The starting design, a 119-residue nanobody (VHH), had no reliably modelled position on its target, phosphopantothenate--cysteine ligase 2 from Oryza sativa subsp. japonica. All structures and binding effects described here were predicted by computation, not measured.

Target sequence: MAADPTTGGGEAESFFRAAPPLRDQDRVAGDLADFVARHSGSGGGGRLAGVVCVTSGGTTVPLEQRCVRYIDNFSSGQRGAASTEYFLKAGYAVIFIYRRGSKQPYCRFLPEDSFLDLFELGEESDIQVPESHAAVVKTAIRNYRKAIDEGLLLKLPFTTIFEYLQLLQMVGTAMNCLGRQGMFYLAAAVSDFYVPWESMAKHKIESASGPLNMQLNQVPKMLFILRKQWAPSAFCVSFKLETDPDILLQKAEAALRKYGMNVVVANELANYKDVVVMVTSNGRTTVRRPSKEDDVEEQLIDLLVEMHSEHIMQLNQDVHKLT

Starting binder sequence: EVQLVESGGGVVQPGGSLRLSCAASGFTFSRYALYWYRQAAGIERELIASIYRGGSTNYVDSVKGRFTISRDNSENTMYLQMNSLRAEDTGLYYCATPYWTKGKYEDYWGQGTLVTVSS

Here is the predicted structure of the unmutated complex.
């Protein structure tokens, strides 16, 4: 017997119908269309290795329509920001769907609580970067400006689960025309439950009323919809994070089969910066950074790019048709 | 049917070397990643080395620089060259491959080959 919230088009349709409108939807749709059109086409001679949608940071679930209180699925966005840098280095164009305030590509060195330490006042009150940081800052600016100016990086911000899923639907649909050249790298921490927009109080909930009782609906399983409807030919990578290492690989393997992912990256919360396990139909691959000064994402992205290249060539899919 | 058969284990002195082999059959060897695991007595199996279809390799820190994984797709055989062996390397060594077809994912294991490092 299968419990299946993901094949119920009614649940996903109800979610989107009930969601508040995405602010700037027309501008986002135009930017996506231009970005995808720019990067559609065959490779060769300075052409792209692929196009990837990276999701990063964590979603919130608002509790009131006009209040700041919410349930937060926290993620710093480190994984997505670092991975975007390595995808860009590998010759990908990147659509970066990110939580406002999370770590950003090329800006990961910025201190969370001491941003002004990167600056000093010089002569005549000119703003300067101290010599100790100058090389790092110059490199970051150069890399960022290149990515933006060459049209290789499109950044789409979100805060709420409603914004996130509306953006994912738009990007998934827009990237469908790329076929196998599209990749989804779904590193965002996405809420499992939400309060339907029309069921929320419009204003701040008063604490003096005693215990708060709420009904939460399950968020539709959008990984399944993405794989089945929006971009069925794309190479899809998802993430599984657990605190219990004994069940982590079991859950990652189950997710691979349940959603038809090409790769599920398994992480343990205690050491996710040091080691990940890639779970594929071809096996399990442990990726470790060589030292604490290195990013685990460097080798992870190298391996994903290799696997995606094989996916683009369609050799494995043609074998399945013959059997 | 998928079969994996390890060989090359034995008794060796500390600082010595062994080369393990894993002969594979029943699947298209060149399309799959391959793994070496080891299991000391009373401990869970530990992934120690991996090799992917494109030839990329990965190792756990405790064996880096001492062990080398390789594959020969023409002979359907994977190898583990183990140098500078230590007493802590004693255990059963397994080769493994995940095999996935028609949406079904299964791990396949060999029977293991024993490596004993003792003076």
């Amino acid at each position: 017997m299968a419990a299946d919230p993901t094949t119920g088009g009614g649940e996903a349709e109800s979610f989107f119908r009930a969601a508040p409108p995405l602010r700037d939807q027309d501008r986002v749709a135009g930017d996506l269309a231009d970005f995808v059109a720019r990067h559609s086409g065959s490779g060769g001679g300075g052409r792209l290795a692929g196009v990837v949608c990276v999701t990063s940071g964590g979603t919130t679930v608002p509790l009131e329509q006009r209040c700041v209180r919410y349930i937060d699925n926290f993620s710093s966005g480190q994984r997505g920001a670092a991975s975007t840098e390595y995808f860009l280095k590998a010759g990908y164009a990147v659509i970066f769907i990110y939580r406002r305030g999370s770590k950003q590509p090329y800006c990961r060195f910025l201190p969370e609580d001491s941003f002004l330490d990167l600056f000093e006042l010089g002569e005549e009150s000119d703003i300067q970067v101290p010599e100790s940081h100058a090389a790092v800052v110059k490199t970051a600016i150069r890399n960022y400006r290149k990515a933006i100016d060459e049209g290789l990086l499109l950044k789409l911000p979100f805060t709420t689960i409603f914004e996130y899923l509306q953006l994912l639907q738009m990007v998934g649909t827009a990237m469908n025309c790329l076929g196998r050249q599209g990749m989804f790298y779904l590193a965002a921490a996405v809420s499992d439950f939400y309060v339907p927009w029309e069921s929320m109080a419009k204003h701040k909930i008063e604490s003096a009323s005693g215990p708060l009782n709420m009904q939460l609906n399950q968020v539709p399983k959008m990984l399944f919809i993405l794989r089945k409807q929006w971009a069925p030919s794309a190479f899809c990578v998802s993430f599984k994070l657990e605190t219990d290492p004994d069940i982590l690989l079991q859950k990652a393997e189950a997710a691979l089969r349940k959603y038809g992912m090409n790769v599920v990256v398994a992480n343990e919360l205690a050491n996710y910066k040091d080691v990940v396990v890639m779970v594929t139909s071809n096996g399990r691959t442990t990726v470790r950074r060589p030292s604490k000064e290195d990013d685990v994402e460097e080798q992870l992205i190298d391996l994903l790019v290799e696997m995606h290249s094989e996916h683009i060539m369609q050799l494995n899919q043609d074998v399945h048709k013959l059997t | 049917e998928v079969q994996l058969v390890e060989s090359g284990g034995g008794v060796v002195q500390p600082g010595g070397s062994l080369r393990l082999s894993c002969a594979a059959s029943g699947f298209t060897f060149s399309r799959y990643a391959l793994y070496w695991y080891r299991q000391a007595a009373g401990i869970e199996r530990e992934l120690i080395a991996s090799i992917y279809r494109g030839g990329s390799t990965n190792y756990v820190d405790s064996v880096k620089g001492r062990f080398t994984i390789s594959r020969d797709n023409s002979e359907n055989t994977m190898y583990l060259q183990m140098n500078s062996l230590r007493a802590e390397d004693t255990g059963l060594y397994y080769c493994a491959t995940p095999y996935w077809t028609k949406g079904k994912y299964e791990d396949y294991w060999g029977q293991g080959t024993l490596v004993t490092v003792s003076s």

Residues are numbered sequentially along each chain, not by an antibody scheme. Each mutant was compared with its parent, the best design at that point.

R31N/T101L/K102S, applied to the starting design, yielded a binder predicted to be as poor as the parent. The substitutions removed positive charges from CDR1 and CDR3 and added a leucine, but neither design settled on the target, so no contacts could be assigned. The parent was kept.

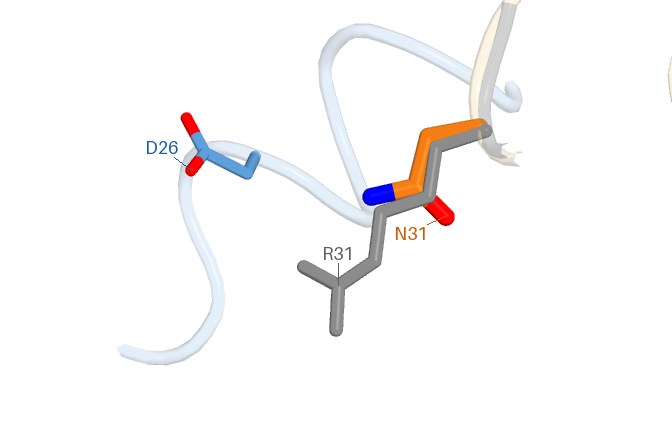
R31N near target D26, with the parent overlaid on the mutant; in close-ups the old side chain is gray, the new one orange and target residues blue. Each close-up shows one of several predicted models, with close polar atoms joined by dashes; the text counts only contacts that most of the models share.

Incorporating P98L/K102S was not expected to alter affinity. Replacing a rigid proline and a charged lysine in CDR3 still left the binder without a defined placement, and the substitutions were dropped.

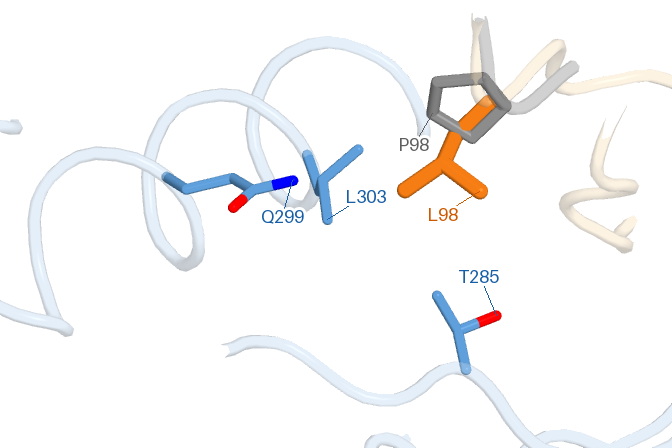
P98L, with target T285, Q299 and L303.

In the R31T/A33G/T101L/K102S mutant, predicted recognition of the target was greatly improved. The binder now docked against a helix: in CDR1, the backbone of G33 hydrogen-bonded to target D34, and T31 grazed target D26 and G30. Binder L101 and S102 made no steady contact and had also been in the first mutant, which pointed to CDR1. Losing the alanine methyl may have let the backbone approach the helix, although positions 31 and 33 changed together. This mutant became the parent.

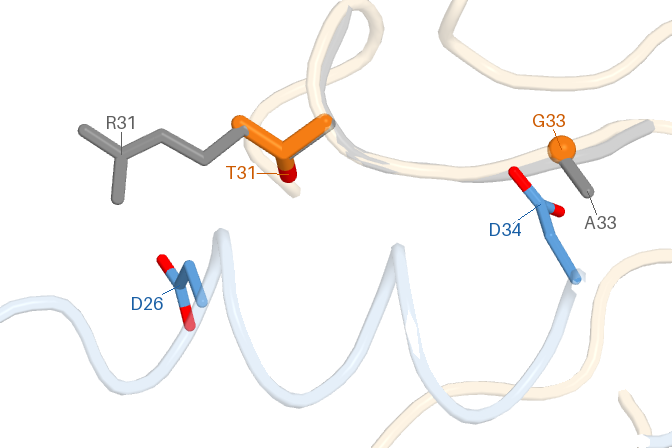
R31T and A33G, with target D26 and D34.

The expectation for T31R/S56Y/N58K was much weaker binding. In the parent, T31 lightly touched the helix, CDR2 residue S56 brushed target R38, and N58 had no stable partner. With three larger side chains the defined placement was lost, and no single substitution could be blamed. The parent was retained.

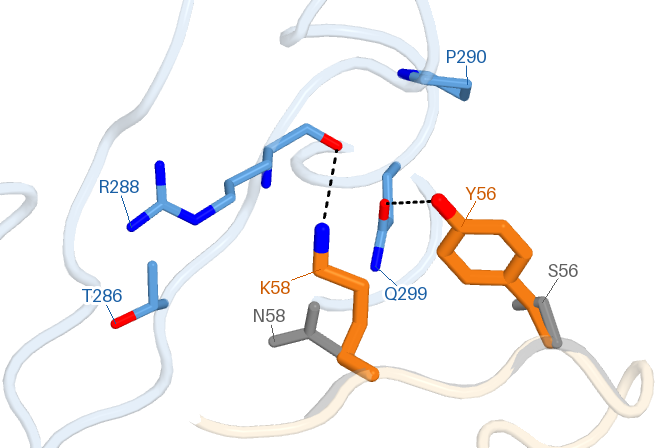
N58K and S56Y, with target T286, R288, P290 and Q299.

Set against the parent, G33A/D107Y was predicted to underperform by a wide margin. The mutant no longer docked reliably. Binder D107 in CDR3 had made no lasting contact, whereas G33 had supplied the backbone hydrogen bond to target D34, so the restored alanine was the likelier cause. Neither substitution was kept.

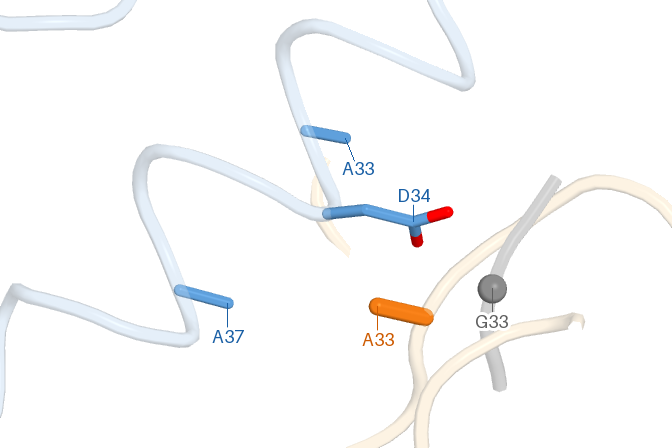
G33A, with target A33, D34 and A37.

G33A/S56D/K104E, applied to the same parent, yielded a far looser binder in the model and was discarded. Binder S56 had only skimmed target R38, and K104 in CDR3 had no regular partner, so few contacts were at stake there. Docking again became uncertain with alanine at binder position 33, though the added negative charge may have contributed.

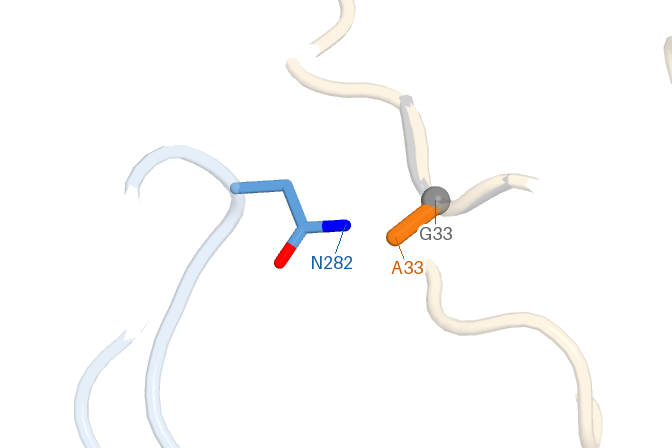
G33A, with target N282.

Incorporating S30D/T31R/G33V/G54E was predicted to boost affinity greatly. Where threonine had made only glancing contact, binder R31 formed a salt bridge with target D31 and lay against target G30 and R27, despite the like charge of the latter. V33 traded the glycine's hydrogen bond for packing against target D34 and A37. In CDR2, E54 gave a previously idle position a salt bridge to target R38, while binder position 30 still had no steady contact.

Elsewhere, binder T28 and Y32 gained hydrogen bonds to target D26. Binder Y35 lost its hydrogen bond to target D34 and its packing on A37, and binder R53 no longer rested on target G30. Valine's fit argued against a simple size limit at position 33: its branched side chain may offer packing that alanine cannot. All four substitutions were carried forward, their separate effects unresolved.

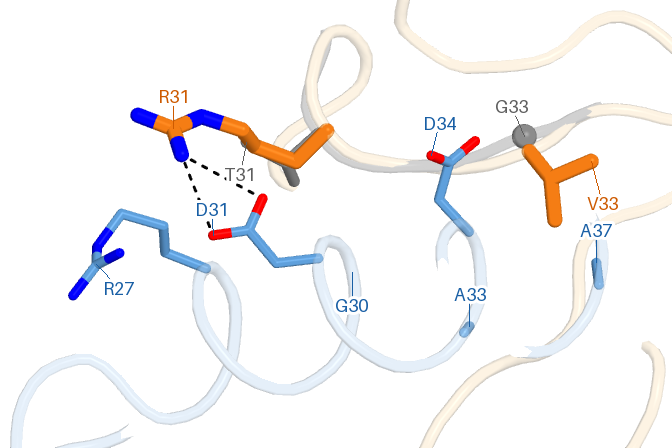
T31R and G33V, with target R27, G30, D31, A33, D34 and A37.

In the R31T/V33A/E54G mutant, computed recognition was far poorer than in the parent, which was kept. The substitutions removed the salt bridges to target D31 and R38 and trimmed the side chain lying against target D34 and A37. No dependable placement remained, suggesting that these contacts together helped anchor the binder.

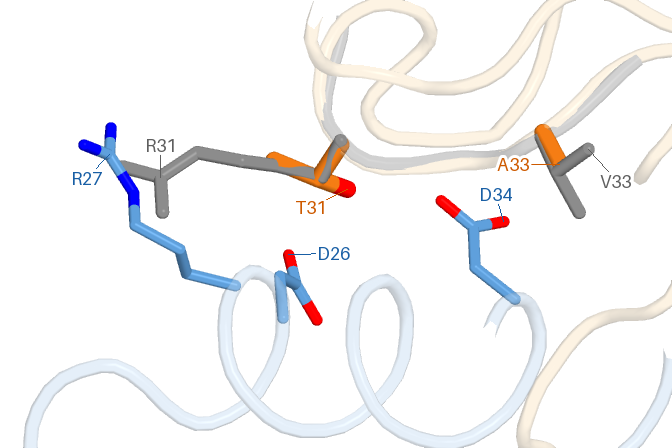
R31T and V33A, with target D26, R27 and D34.

The prediction for P98L/L101T was that binding would weaken sharply. Binder P98 had packed against target A33, which leucine hardly touched, and position 101 lacked steady contact either way. Binder T28 lost its hydrogen bonds to target D26, and R31 its packing on target G30. New contacts from binder Y32, S56 and G103 to target A33, R38 and Q169, respectively, evidently did not compensate. Proline may hold CDR3 in a shape that also seats CDR1. The mutant was set aside.

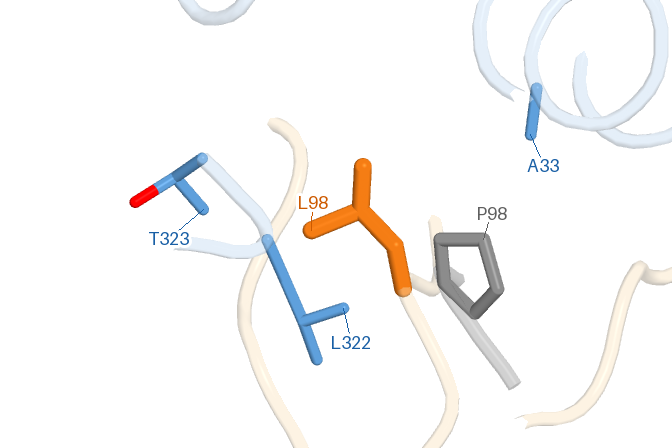
P98L, with target A33, L322 and T323.

Compared with the parent, Y35W/R53Y/Y105F underperformed in predicted binding and was not adopted. Binder W35 packed against target A37, which tyrosine had only grazed, but Y53 replaced the arginine's salt bridge to target D31 with a hydrogen bond. F105 stayed on the nonpolar patch of target A29, L32, A33, M170 and A174. Lacking a hydroxyl, it lost the hydrogen bond to the target A29 backbone, while its own backbone bonded to target T173. Binder Y32 and V33 gained contacts, but T28 again released target D26. The added packing apparently did not repay the polar losses.

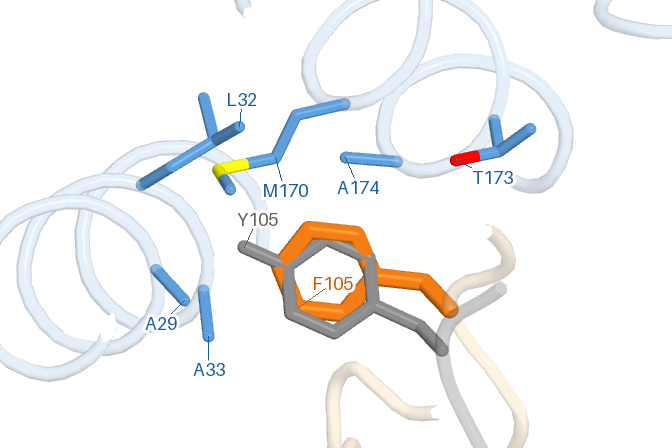
Y105F, with target A29, L32, A33, M170, T173 and A174.

G55K/N58K/L101T/S102G, applied to the parent, yielded a slightly tighter predicted binder. Binder N58 had merely brushed target S42 and G44, whereas the longer lysine hydrogen-bonded to target S42 and the backbone of R38. Binder positions 55 and 101 remained without steady partners, and G102 just reached target Q169. K58 was the most plausible source of the gain, although it was not isolated and had earlier appeared in a mutant that failed to dock. This mutant became the parent.

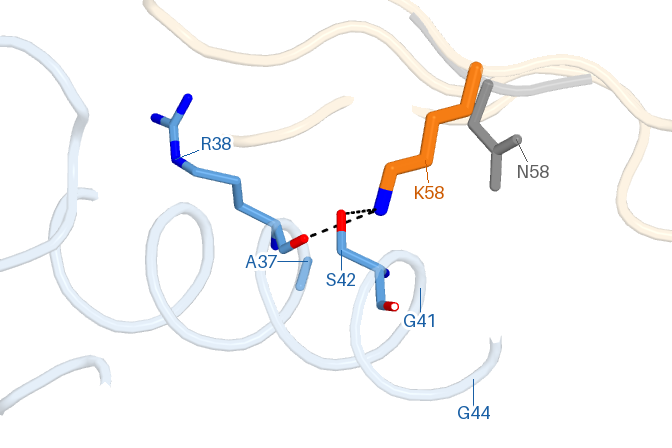
N58K, with target A37, R38, G41, S42 and G44.

Incorporating S56Y/T101K/G102E was expected to reduce affinity slightly. Binder Y56 packed against target R38, which serine had scarcely touched, but the salt bridge from binder E54 to that arginine disappeared, suggesting competition for it. Neither K101 nor E102 engaged the target steadily. The parent was unchanged.

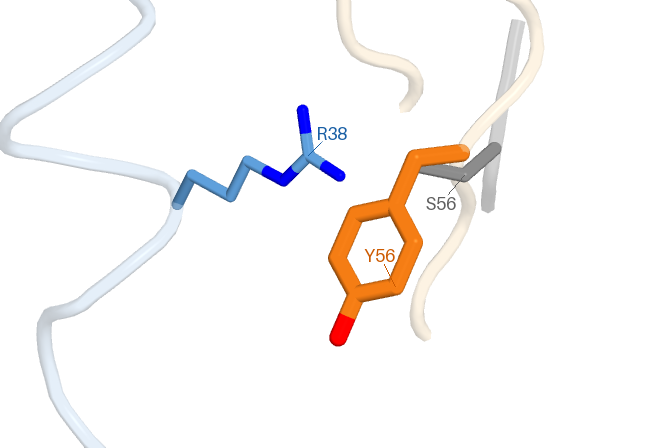
S56Y, with target R38.

In the E54K/K55E/G102E mutant, modelled recognition was slightly poorer than in the parent. Reversing the charge at binder position 54 removed a like-charge approach to target D34 but also the salt bridge to target R38, leaving K54 grazing target I148 and D149. E55 and E102 found no stable partners. Binder R53 gained a backbone hydrogen bond to target R38, perhaps softening the loss, while P98 stopped packing on target A33. The substitutions were dropped.

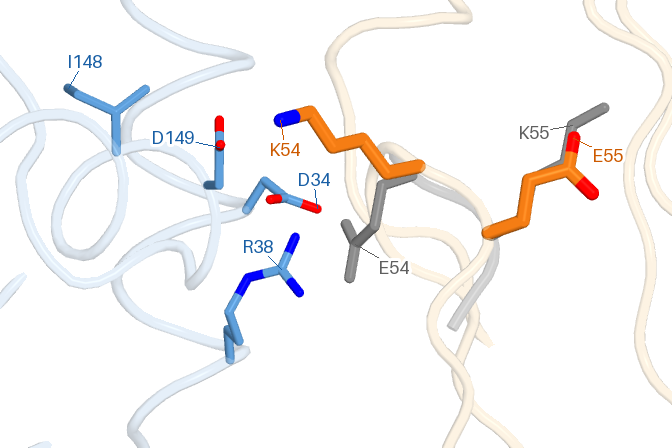
E54K and K55E, with target D34, R38, I148 and D149.

The expectation for G103Y was essentially unchanged binding. Glycine and tyrosine both made only marginal contact with target Q169 and T173, so this CDR3 position seemed to tolerate a ring without using it. The parent was kept.

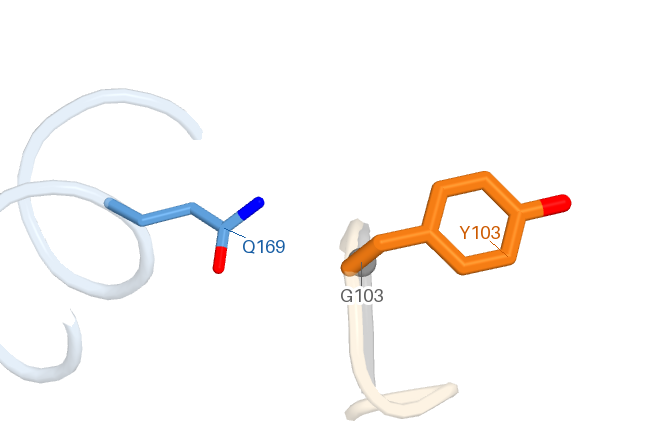
G103Y, with target Q169.

Against the parent, T97V/G102E was predicted to underperform severely, and its placement became uncertain. Binder T97 had no steady target contact and G102 only skimmed target Q169, so the contacts did not explain the result. Since G102E had twice accompanied only slight losses, removing the threonine hydroxyl may have disturbed the base of CDR3. Neither substitution was retained.

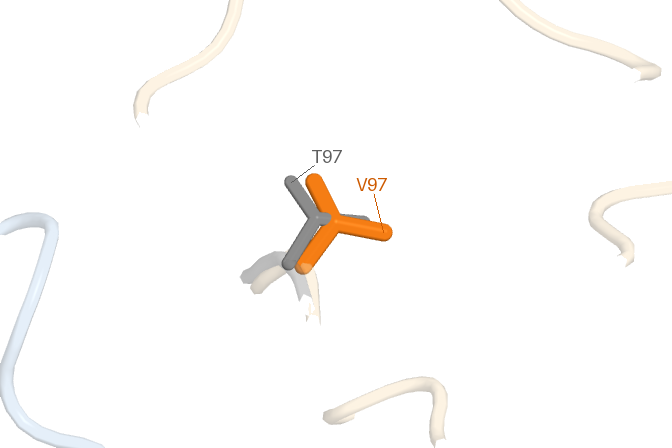
T97V, with no target residue close enough to be drawn.

The best design overall was therefore the G55K/N58K/L101T/S102G mutant. It differed from the start by S30D/A33V/G54E/G55K/N58K/K102G and was predicted to bind far better, through a confidently modelled interface.

Final binder sequence: EVQLVESGGGVVQPGGSLRLSCAASGFTFDRYVLYWYRQAAGIERELIASIYREKSTKYVDSVKGRFTISRDNSENTMYLQMNSLRAEDTGLYYCATPYWTGGKYEDYWGQGTLVTVSS

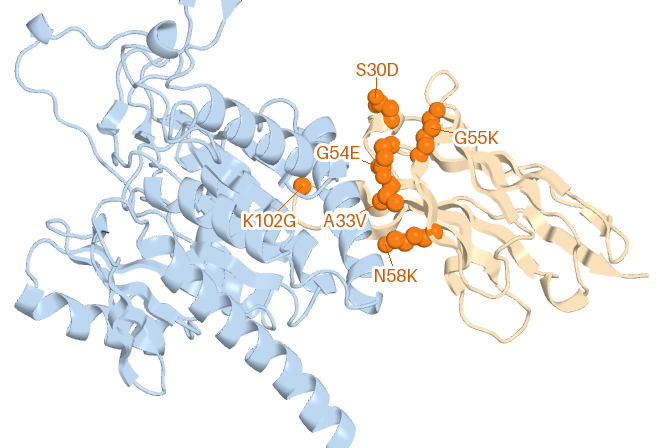
The final complex, with the target pale blue, the binder pale orange and side chains that differ from the start as orange spheres.

The predictions favored a binder that followed the target helix from Q25 to R38 and paired with its exposed charges: binder T28 and Y32 hydrogen-bonding to target D26, arginines at 31 and 53 facing target D31, and glutamate at 54 facing target R38. Lysine at binder position 58 may have added a little by reaching target S42. Packing came from compact V33 and aromatic Y52 around target D34 and A37, from P98 on target A33, and from the rings of W100 and Y105, which spanned this helix and the helical surface around target M170.

The predictions disfavored alanine at binder position 33, which never gave a defined placement, and mutants that exchanged salt bridges or the T28 hydrogen bonds for extra packing. Binder substitutions P98L, T97V and G102E also appeared best avoided, although each was tested only alongside others.